User: The target is the HTH domain-containing protein from Fulvivirga.
Target sequence: MTNDEKRNLYLRLDRMIRMKYKGGASALANRLGVSRSTFFRCIEEMKSMGAPIYYNELSQRYCYEEEGSFAFGFIRDITLERRD
Starting antibody Fv, with VH and VL each numbered sequentially: VH: QVQLTESGPGLVAPSQSLSITCTVSGFSLTNFDVHWVRQPPGKGLEWLVVITEDGDPYYNSALKSRLSISKDNSKSQVFLKMNSLQTDDTAMYYCARPNSFDYWGQGTTLTVSS VL: DIELTQSPATLSVTPGDSVSLSCRASQSVSSSLHWYQQKSHESPRLLIKYAKTLQSGIPSRFSGSGSGTDFTLSINSVETEDFGMYFCQQSSKTPYTFGGGTKLEIK

Modelled complex:
Amino acid sequence: MTNDEKRNLYLRLDRMIRMKYKGGASALANRLGVSRSTFFRCIEEMKSMGAPIYYNELSQRYCYEEEGSFAFGFIRDITLERRD
Amino acid sequence: QVQLTESGPGLVAPSQSLSITCTVSGFSLTNFDVHWVRQPPGKGLEWLVVITEDGDPYYNSALKSRLSISKDNSKSQVFLKMNSLQTDDTAMYYCARPNSFDYWGQGTTLTVSS
Amino acid sequence: DIELTQSPATLSVTPGDSVSLSCRASQSVSSSLHWYQQKSHESPRLLIKYAKTLQSGIPSRFSGSGSGTDFTLSINSVETEDFGMYFCQQSSKTPYTFGGGTKLEIK
Repeated sequence: MTNDEKRNLYLRLDRMIRMKYKGGASALANRLGVSRSTFFRCIEEMKSMGAPIYYNELSQRYCYEEEGSFAFGFIRDITLERRD
Repeated sequence: QVQLTESGPGLVAPSQSLSITCTVSGFSLTNFDVHWVRQPPGKGLEWLVVITEDGDPYYNSALKSRLSISKDNSKSQVFLKMNSLQTDDTAMYYCARPNSFDYWGQGTTLTVSS
Repeated sequence: DIELTQSPATLSVTPGDSVSLSCRASQSVSSSLHWYQQKSHESPRLLIKYAKTLQSGIPSRFSGSGSGTDFTLSINSVETEDFGMYFCQQSSKTPYTFGGGTKLEIK
């Protein structure tokens, strides 16, 4: 998988988390078009980059422990000023 | 700034009910679960209940018959009720934000005494 | 319920000593184990989340290790501000549970 393909995969998973998609690893891996092993690798890589991902068994979805998003590229100053 | 603040009656007689409120700011109750945890004086921490972002409650099974939780997302408030209070319910009551509890309220003391 | 057993109950040390606190779970909690410090009359303070991740603002002399059932909180070169109670907590399965605590006190 190229670096661009990995970045796109991270951003897609981030969006699914922020949009509150229901389901565990199999459901999300299917939506992403990847294997379960690739999905878990993606989760661990995002965690190593600081994404506070956990699986909420009560809500049956992946969640962030803090408000935020995963992003690459240019971040406009106005976006950073809306952190509250 | 993430903040949680508990408010409650302070002193309650045995057999009565506790009603306490957690008021939150700096985050939306639609995006985070909120938990209640208590600590008797000089003792350890006991988890009581969670209300999820979707509004579903999950209770500590040992206390489930006496606990009730609800919330009002628009007022940023979580409500805990506990019935049939006894002296061993005397404790500090905290609300906290999961999953690793990185934000706690300052707590509100409940004393159950005649 | 998942029981968390902390040992020792009390550690008496001199500032500058290095210590390890143990937390053992009655069944696997994977990495869903967190460590807190609590000083008298204060709310708990998160130190380590998910077994090994240092919480923002916590001194690097704190570290965590373990997975499954056996977990350790380590403090390298204890400072006077570190004395107090330490609790582990699991978030793997409801009801969430806390260990009984380890008191870190000056010798």
Nothing here is measured: the structures are modelled, and each change in binding reflects how a structure prediction model scores that variant's interface. Take VH Thr30, in CDR-H1, whose backbone hydrogen-bonds to the target's Lys20. True or false: with T30A, the antibody is predicted to bind the target less well than the template, which for now is the starting design.

Advisor: False; it is predicted to bind about as well. Ala30 keeps the backbone hydrogen bond to Lys20, and VH Glu53 now also packs against the target's Arg61. The likely reason is that the contact here comes from the backbone, so trimming the side chain costs little. The template stays as it was.

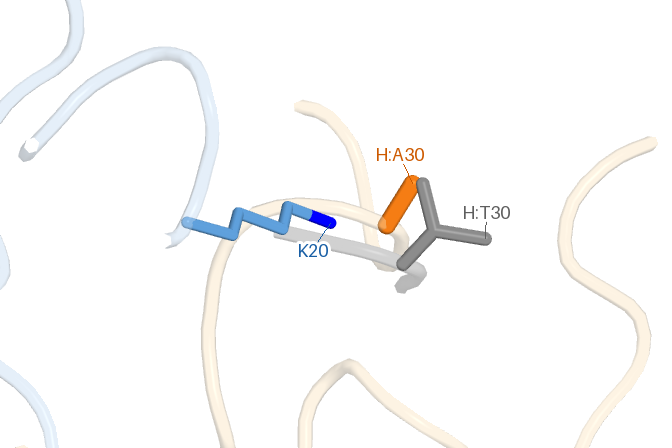
VH T30A beside the target's Lys20, with the old side chain in gray, the new one in orange and the target in blue. Here and below, any dashes link polar atoms that lie close in one sampled model; the discussion ignores those that don't recur across predictions.

User: VH Ser100 sits in CDR-H3 and hydrogen-bonds to the target's Glu65 through both its backbone and its side chain. Had the designers chosen S100P, would the antibody be predicted to hold the target more firmly?

Advisor: No, far less firmly, by a large predicted margin. The model gives no trustworthy placement for Pro100, so its contacts can't be read. A plausible reason is that proline lacks serine's hydroxyl and is more rigid, which suits neither of the original bonds to Glu65. The template keeps Ser100.

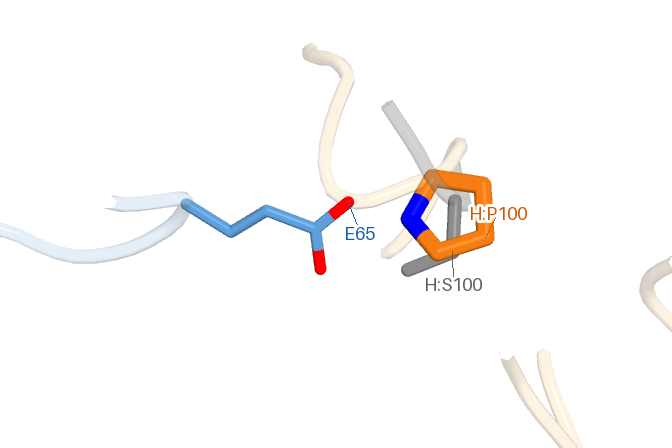
VH S100P laid onto the template's pose, near the target's Glu65.

User: In VL, framework residue Lys49 forms a salt bridge with the target's Glu66. Indicate whether K49R is predicted to raise, lower or preserve binding.

Advisor: It is predicted to preserve it. Arg49 only grazes the target's Pro52, Glu65 and Glu66 in this model, without a clear salt bridge. The positive charge is still there beside two acidic residues, which may be why the swap is tolerated. The template is unchanged.

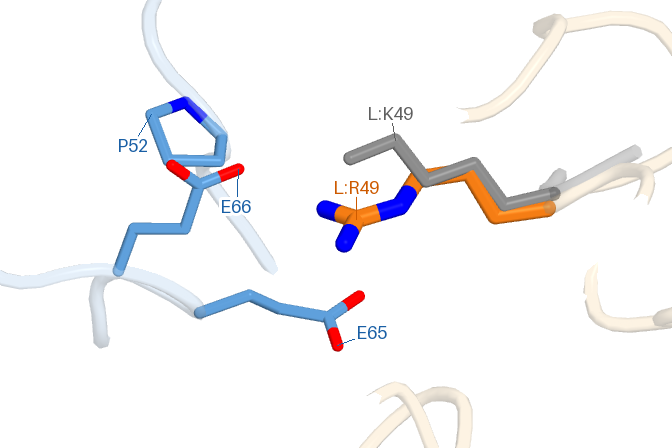
VL K49R near the target's Pro52, Glu65 and Glu66.

User: I'm planning to introduce K49R together with T94W, both in VL. Lys49 has its salt bridge to Glu66, and Thr94, in CDR-L3, packs against the target's Leu58. What is predicted to happen to binding?

Advisor: Predicted binding stays put. This time Arg49 forms salt bridges with both Glu65 and Glu66. Trp94 packs on Glu57 and Leu58, and its backbone hydrogen-bonds to Glu57. That is more contact on paper with no predicted gain, and the contacts don't explain why. Neither mutation is carried forward.

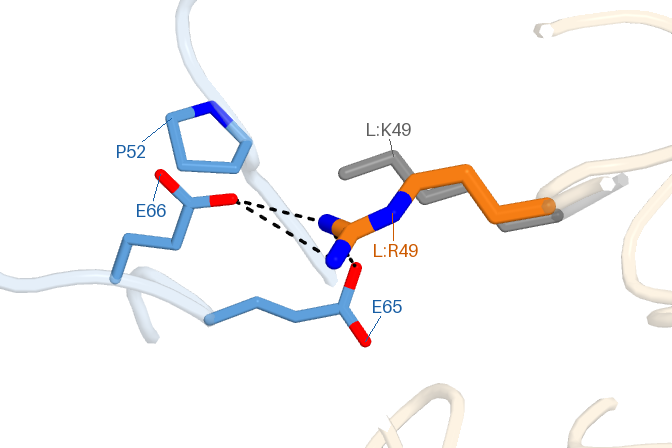
VL K49R, from the variant that also carries T94W, near the target's Pro52, Glu65 and Glu66.

User: Staying with VL Thr94 and its packing on Leu58, does a T94P variant enhance predicted binding to the target?

Advisor: No, predicted binding is essentially unaltered. Pro94 still packs on Leu58, while VL Tyr96 joins it there and VH Phe27 packs on the target's Glu67. Both threonine and proline are small and can offer a nonpolar surface to leucine, which probably makes them interchangeable here. Thr94 remains in the template.

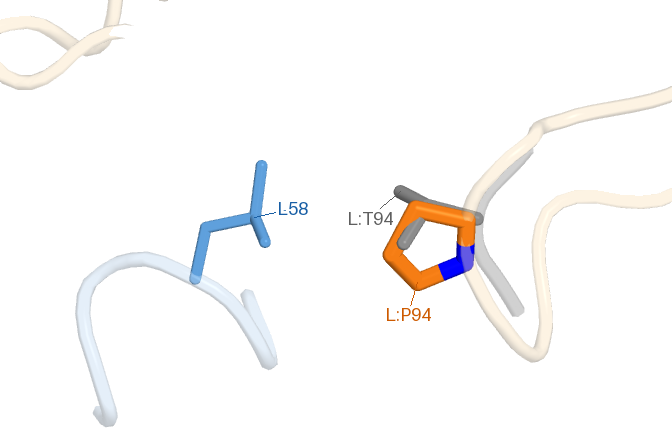
VL T94P against the target's Leu58.

User: VH Asp54, in CDR-H2, makes a salt bridge with the target's Lys22. True or false: with D54Q, the antibody is predicted to bind less well than the template.

Advisor: False; it is predicted to bind about as well. Gln54 has no charge to pair with Lys22 and merely brushes Ser59, though VH Phe27 now packs on Glu67. The inference is that the salt bridge to Lys22 contributes little in this template. Asp54 stays.

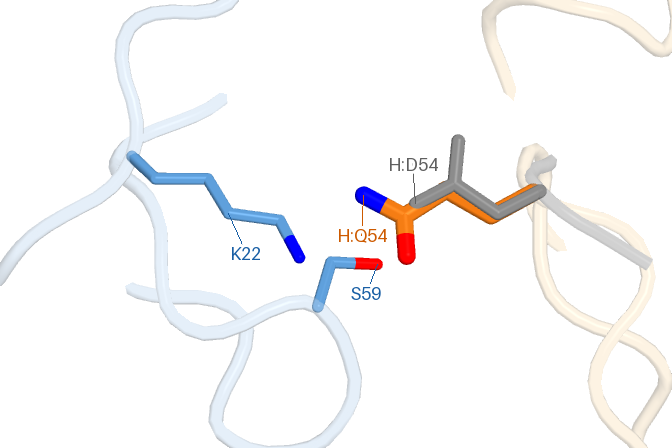
VH D54Q near the target's Lys22 and Ser59.

User: Now two CDR-H1 mutations in VH, F27Y and N31R. Phe27 lightly touches the target's Glu67, and Asn31 hydrogen-bonds to Lys20. Had the designers chosen this pair, would the antibody be predicted to hold on more firmly?

Advisor: No, less firmly, according to the prediction. Neither new side chain is placed reliably, so there are no new contacts to interpret. Arginine near the positively charged Lys20 could be unfavorable, but the two mutations came together and the blame can't be divided. The template keeps Phe27 and Asn31.

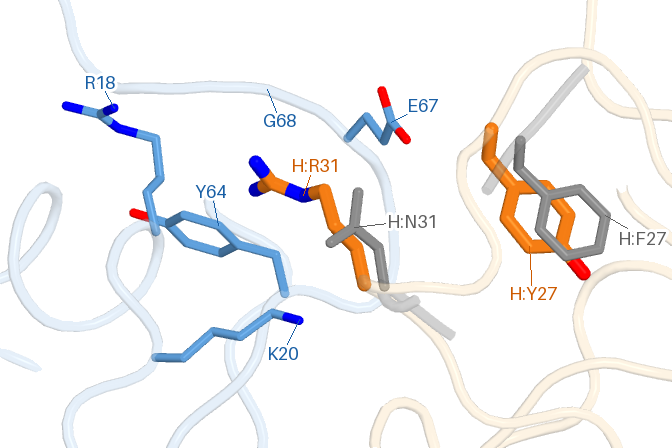
VH F27Y and N31R near the target's Arg18, Lys20, Tyr64, Glu67 and Gly68.

User: Next, VH N99F with VL K49D. Asn99, in CDR-H3, packs on the target's Tyr54 and Glu65 and makes a backbone hydrogen bond to Glu65; VL Lys49 has its salt bridge to Glu66. Indicate whether the pair is predicted to raise, lower or preserve binding.

Advisor: It is predicted to lower it, and by a lot. The model is not sure where either new residue goes. K49D puts a negative charge where a positive one had faced Glu66, a likely source of repulsion, but N99F may matter as much. Both are dropped from the template.

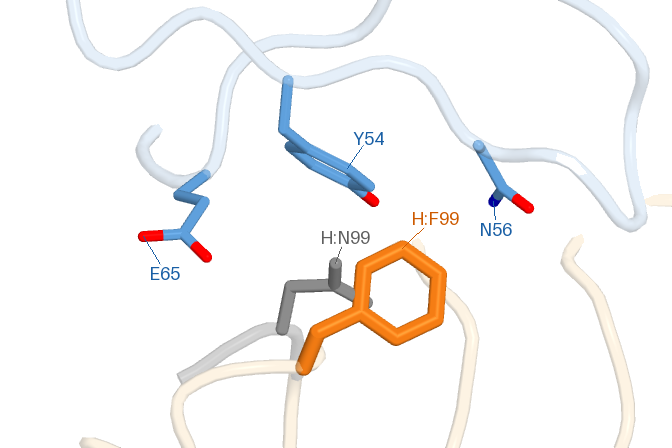
VH N99F laid onto the template's pose, near the target's Tyr54, Asn56 and Glu65.

User: VH Asp102, also in CDR-H3, lies close to the target's Glu66, so two negative charges face each other. I'm planning to introduce D102N. What is predicted to happen to binding?

Advisor: Predicted binding increases, by a large margin. Asn102 hydrogen-bonds to Glu66, and neighboring VH Tyr103 now both hydrogen-bonds to Glu66 and packs on it. The likely reason is that removing one negative charge relieves the repulsion. D102N is carried forward, so the template now has Asn102.

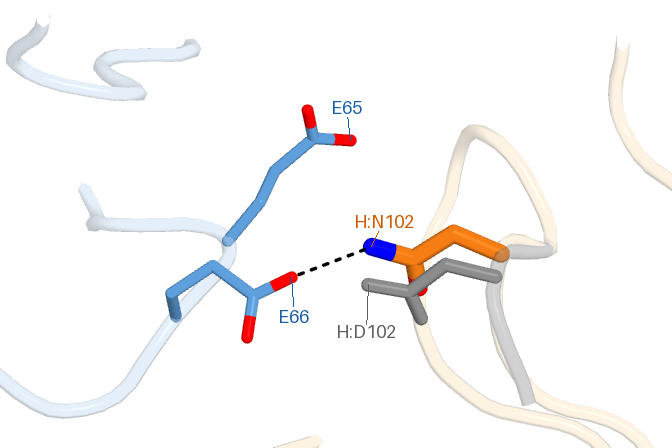
VH D102N near the target's Glu65 and Glu66.

User: In this new template, VH Tyr103 hydrogen-bonds to Glu66 and packs on it. Does the Y103W variant enhance predicted binding?

Advisor: No, it is predicted to reduce binding. Trp103 makes no steady contact with the target, and other VH contacts go too: Asn31's hydrogen bond to Glu67, Val50's packing on Leu58 and Arg97's salt bridge with Glu66. Tryptophan is bulkier and lacks tyrosine's hydroxyl, so it probably can't replace the interaction with Glu66. Tyr103 stays.

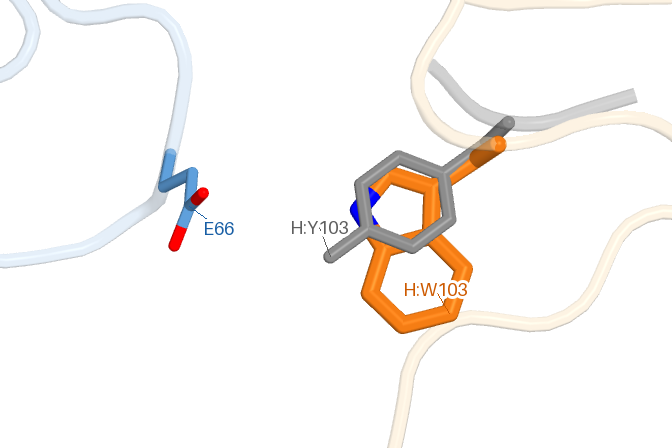
VH Y103W near the target's Glu66.

User: Consider VH N31E with N99F. In the template, Asn31 hydrogen-bonds to Lys20 and Glu67, and Asn99 packs on Tyr54. True or false: with both mutations, the antibody is predicted to bind less well than the template.

Advisor: True, it is predicted to bind far less well. Glu31 only skims Lys20 and Glu67, Phe99 packs on Tyr54 and Asn56, and VH Val50 loses its packing on Leu58. A negative side chain beside Glu67 is a plausible problem, but the pair doesn't show which mutation does the harm. The template is unchanged.

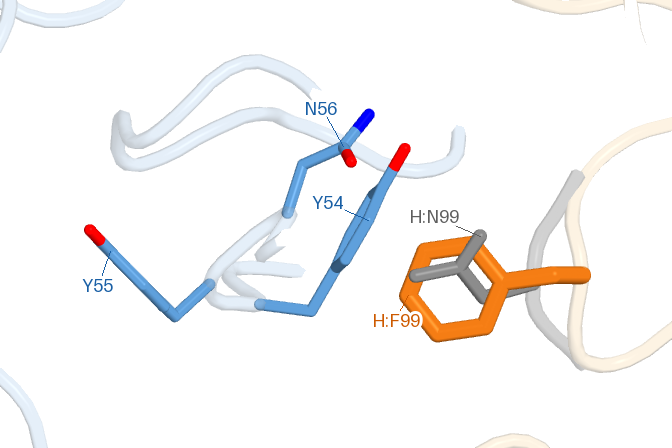
VH N99F, from the variant that also carries N31E, near the target's Tyr54, Tyr55 and Asn56.

User: Position 99 again, this time VH N99H with E53M. Glu53, in CDR-H2, packs on the target's Arg61 and forms a salt bridge with it; Asn99 packs on Tyr54. Had the designers chosen this pair, would the antibody be predicted to hold on more firmly?

Advisor: Yes, more firmly, the prediction says. Met53 gives up the salt bridge and packs on the target's Cys63, His99 still packs on Tyr54, and Val50 loses its packing on Leu58. An aromatic histidine may suit Tyr54, and methionine may suit Cys63, but the gain belongs to the pair. Both E53M and N99H are carried forward, alongside D102N.

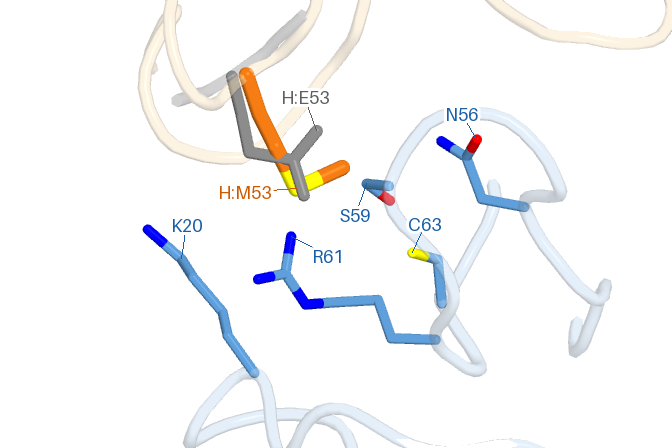
VH E53M near the target's Lys20, Asn56, Ser59, Arg61 and Cys63.

User: VH Asp33, in CDR-H1, hydrogen-bonds to the target's Asn56. Indicate whether D33E is predicted to raise, lower or preserve binding.

Advisor: It is predicted to lower it. Glu33 retains the hydrogen bond to Asn56, but VH Ser100 loses its bond to Glu65. The charge is the same, so the extra length of glutamate is the likelier culprit, perhaps by disturbing its surroundings. Asp33 stays in the template.

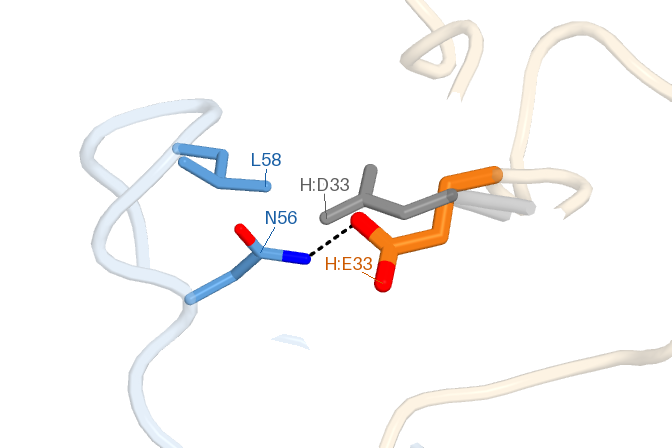
VH D33E near the target's Asn56 and Leu58.

User: VL Lys93, in CDR-L3, has no steady contact with the target. I'm planning to introduce K93S. What is predicted to happen to binding?

Advisor: Predicted binding stays put. Ser93 makes no steady contact either, so a swap that removes a positive charge probably has little to act on here. The template keeps Lys93.

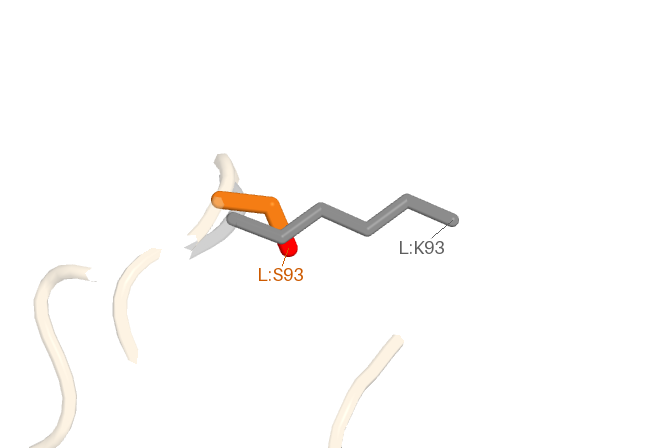
VL K93S, with no target residue close enough to be drawn.

User: Back in CDR-H1, take VH N31W with F32H. Asn31 hydrogen-bonds to Lys20 and Glu67, and Phe32 packs along Glu65, Glu66 and Glu67. Does this variant enhance predicted binding?

Advisor: No, it is predicted to reduce binding. Trp31 packs on Arg18, Lys20 and Glu67 but loses the hydrogen bonds, while His32 hydrogen-bonds to Glu67 and packs only there. Trading Asn31's polar contacts for bulk, or losing Phe32's broader packing, could each be responsible; the pair doesn't separate them. Neither is kept.

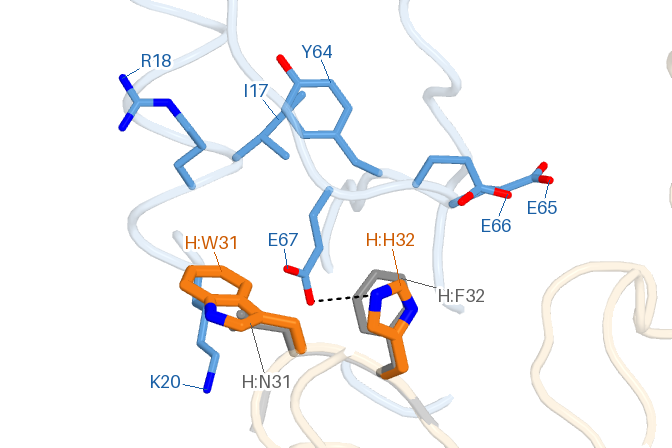
VH N31W and F32H near the target's Ile17, Arg18, Lys20, Tyr64, Glu65, Glu66 and Glu67.

User: VL Ser32, in CDR-L1, has no steady contact with the target. True or false: with S32N, the antibody is predicted to bind less well than the template.

Advisor: False; it is predicted to bind about as well. Asn32 finds no steady contact, so exchanging one small polar residue for another probably changes little at the interface. Ser32 stays.

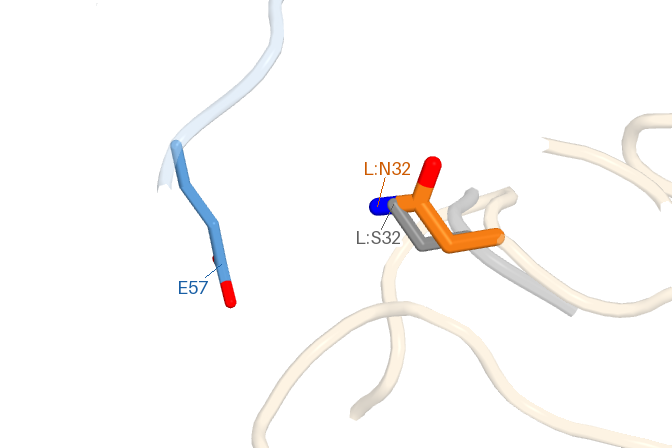
VL S32N near the target's Glu57.

User: Consider VH N102L with VL Y96R. Asn102 hydrogen-bonds to Glu66, and Tyr96, in CDR-L3, just touches Glu57 and Leu58. Had the designers chosen this pair, would the antibody be predicted to hold on more firmly?

Advisor: No, about as firmly as before, by the prediction. Leu102 scarcely meets Glu66, Arg96 forms a salt bridge with Glu57, and VH His99 adds packing on Glu65. A lost hydrogen bond may be offset by the new opposite-charge pairing, though the pair can't prove it. The template is unchanged.

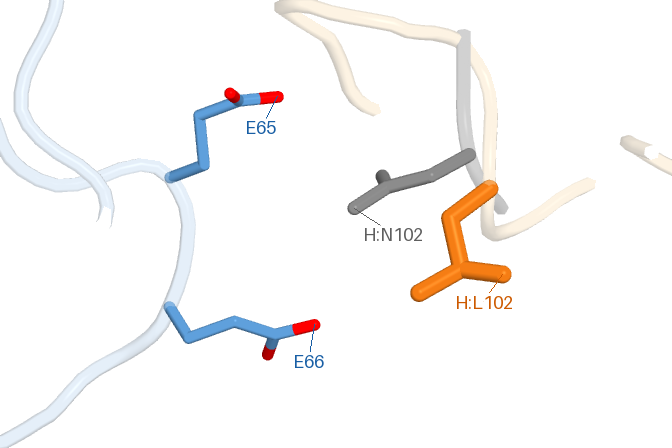
VH N102L near the target's Glu65 and Glu66.

User: Which design does that leave as the overall best?

Advisor: The starting design plus three VH mutations: D102N, E53M and N99H. It is predicted to bind far better than the start, though its modelled interface is only moderately confident.
Final design: VH: QVQLTESGPGLVAPSQSLSITCTVSGFSLTNFDVHWVRQPPGKGLEWLVVITMDGDPYYNSALKSRLSISKDNSKSQVFLKMNSLQTDDTAMYYCARPHSFNYWGQGTTLTVSS VL: DIELTQSPATLSVTPGDSVSLSCRASQSVSSSLHWYQQKSHESPRLLIKYAKTLQSGIPSRFSGSGSGTDFTLSINSVETEDFGMYFCQQSSKTPYTFGGGTKLEIK

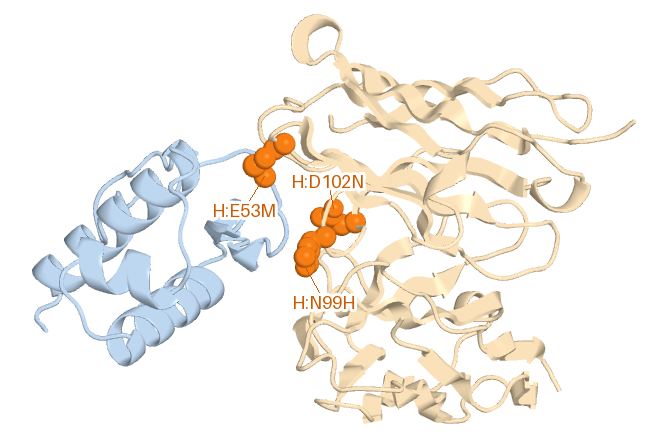
The whole final complex, with the target in pale blue, the antibody in pale orange and the side chains that differ from the start as orange spheres.

User: What does this target want from a binder?

Advisor: Above all, the predictions favor an answer to its acidic stretch, Glu65 to Glu67. VH Ser100, Asn102 and Tyr103 hydrogen-bond there, VH Arg97 and VL Lys49 bring positive charge, and VH Phe32 packs across it. Position 102 should not be acidic: asparagine is predicted to be much better than aspartate, and leucine holds level, though only alongside Y96R. Tyr103 and Ser100 look worth keeping, since tryptophan and proline respectively are predicted to weaken binding. At VL position 49, arginine is tolerated; aspartate was tried only within a poor pair.

Elsewhere, VH Asp33 suits Asn56 and should not be lengthened to glutamate. VH position 99 faces Tyr54: histidine belongs to the improving pair and phenylalanine to two much weaker ones, so histidine is favored, without proof. Met53 shares that uncertainty, but its pair shows that Glu53's salt bridge to Arg61 is dispensable; in the final model, VH Asp54 pairs with Arg61 instead. Asn31 bonds to Lys20 and Glu67, and arginine, glutamate and tryptophan there all appear in weaker pairs, so asparagine is the safer choice.

Leu58 wants modest packing, supplied by VH Thr52 and Tyr58 and VL Thr94, where proline does equally well. VH Thr30 and VL Ser32 and Lys93 tolerate the changes tried, so they offer freedom rather than predicted gains.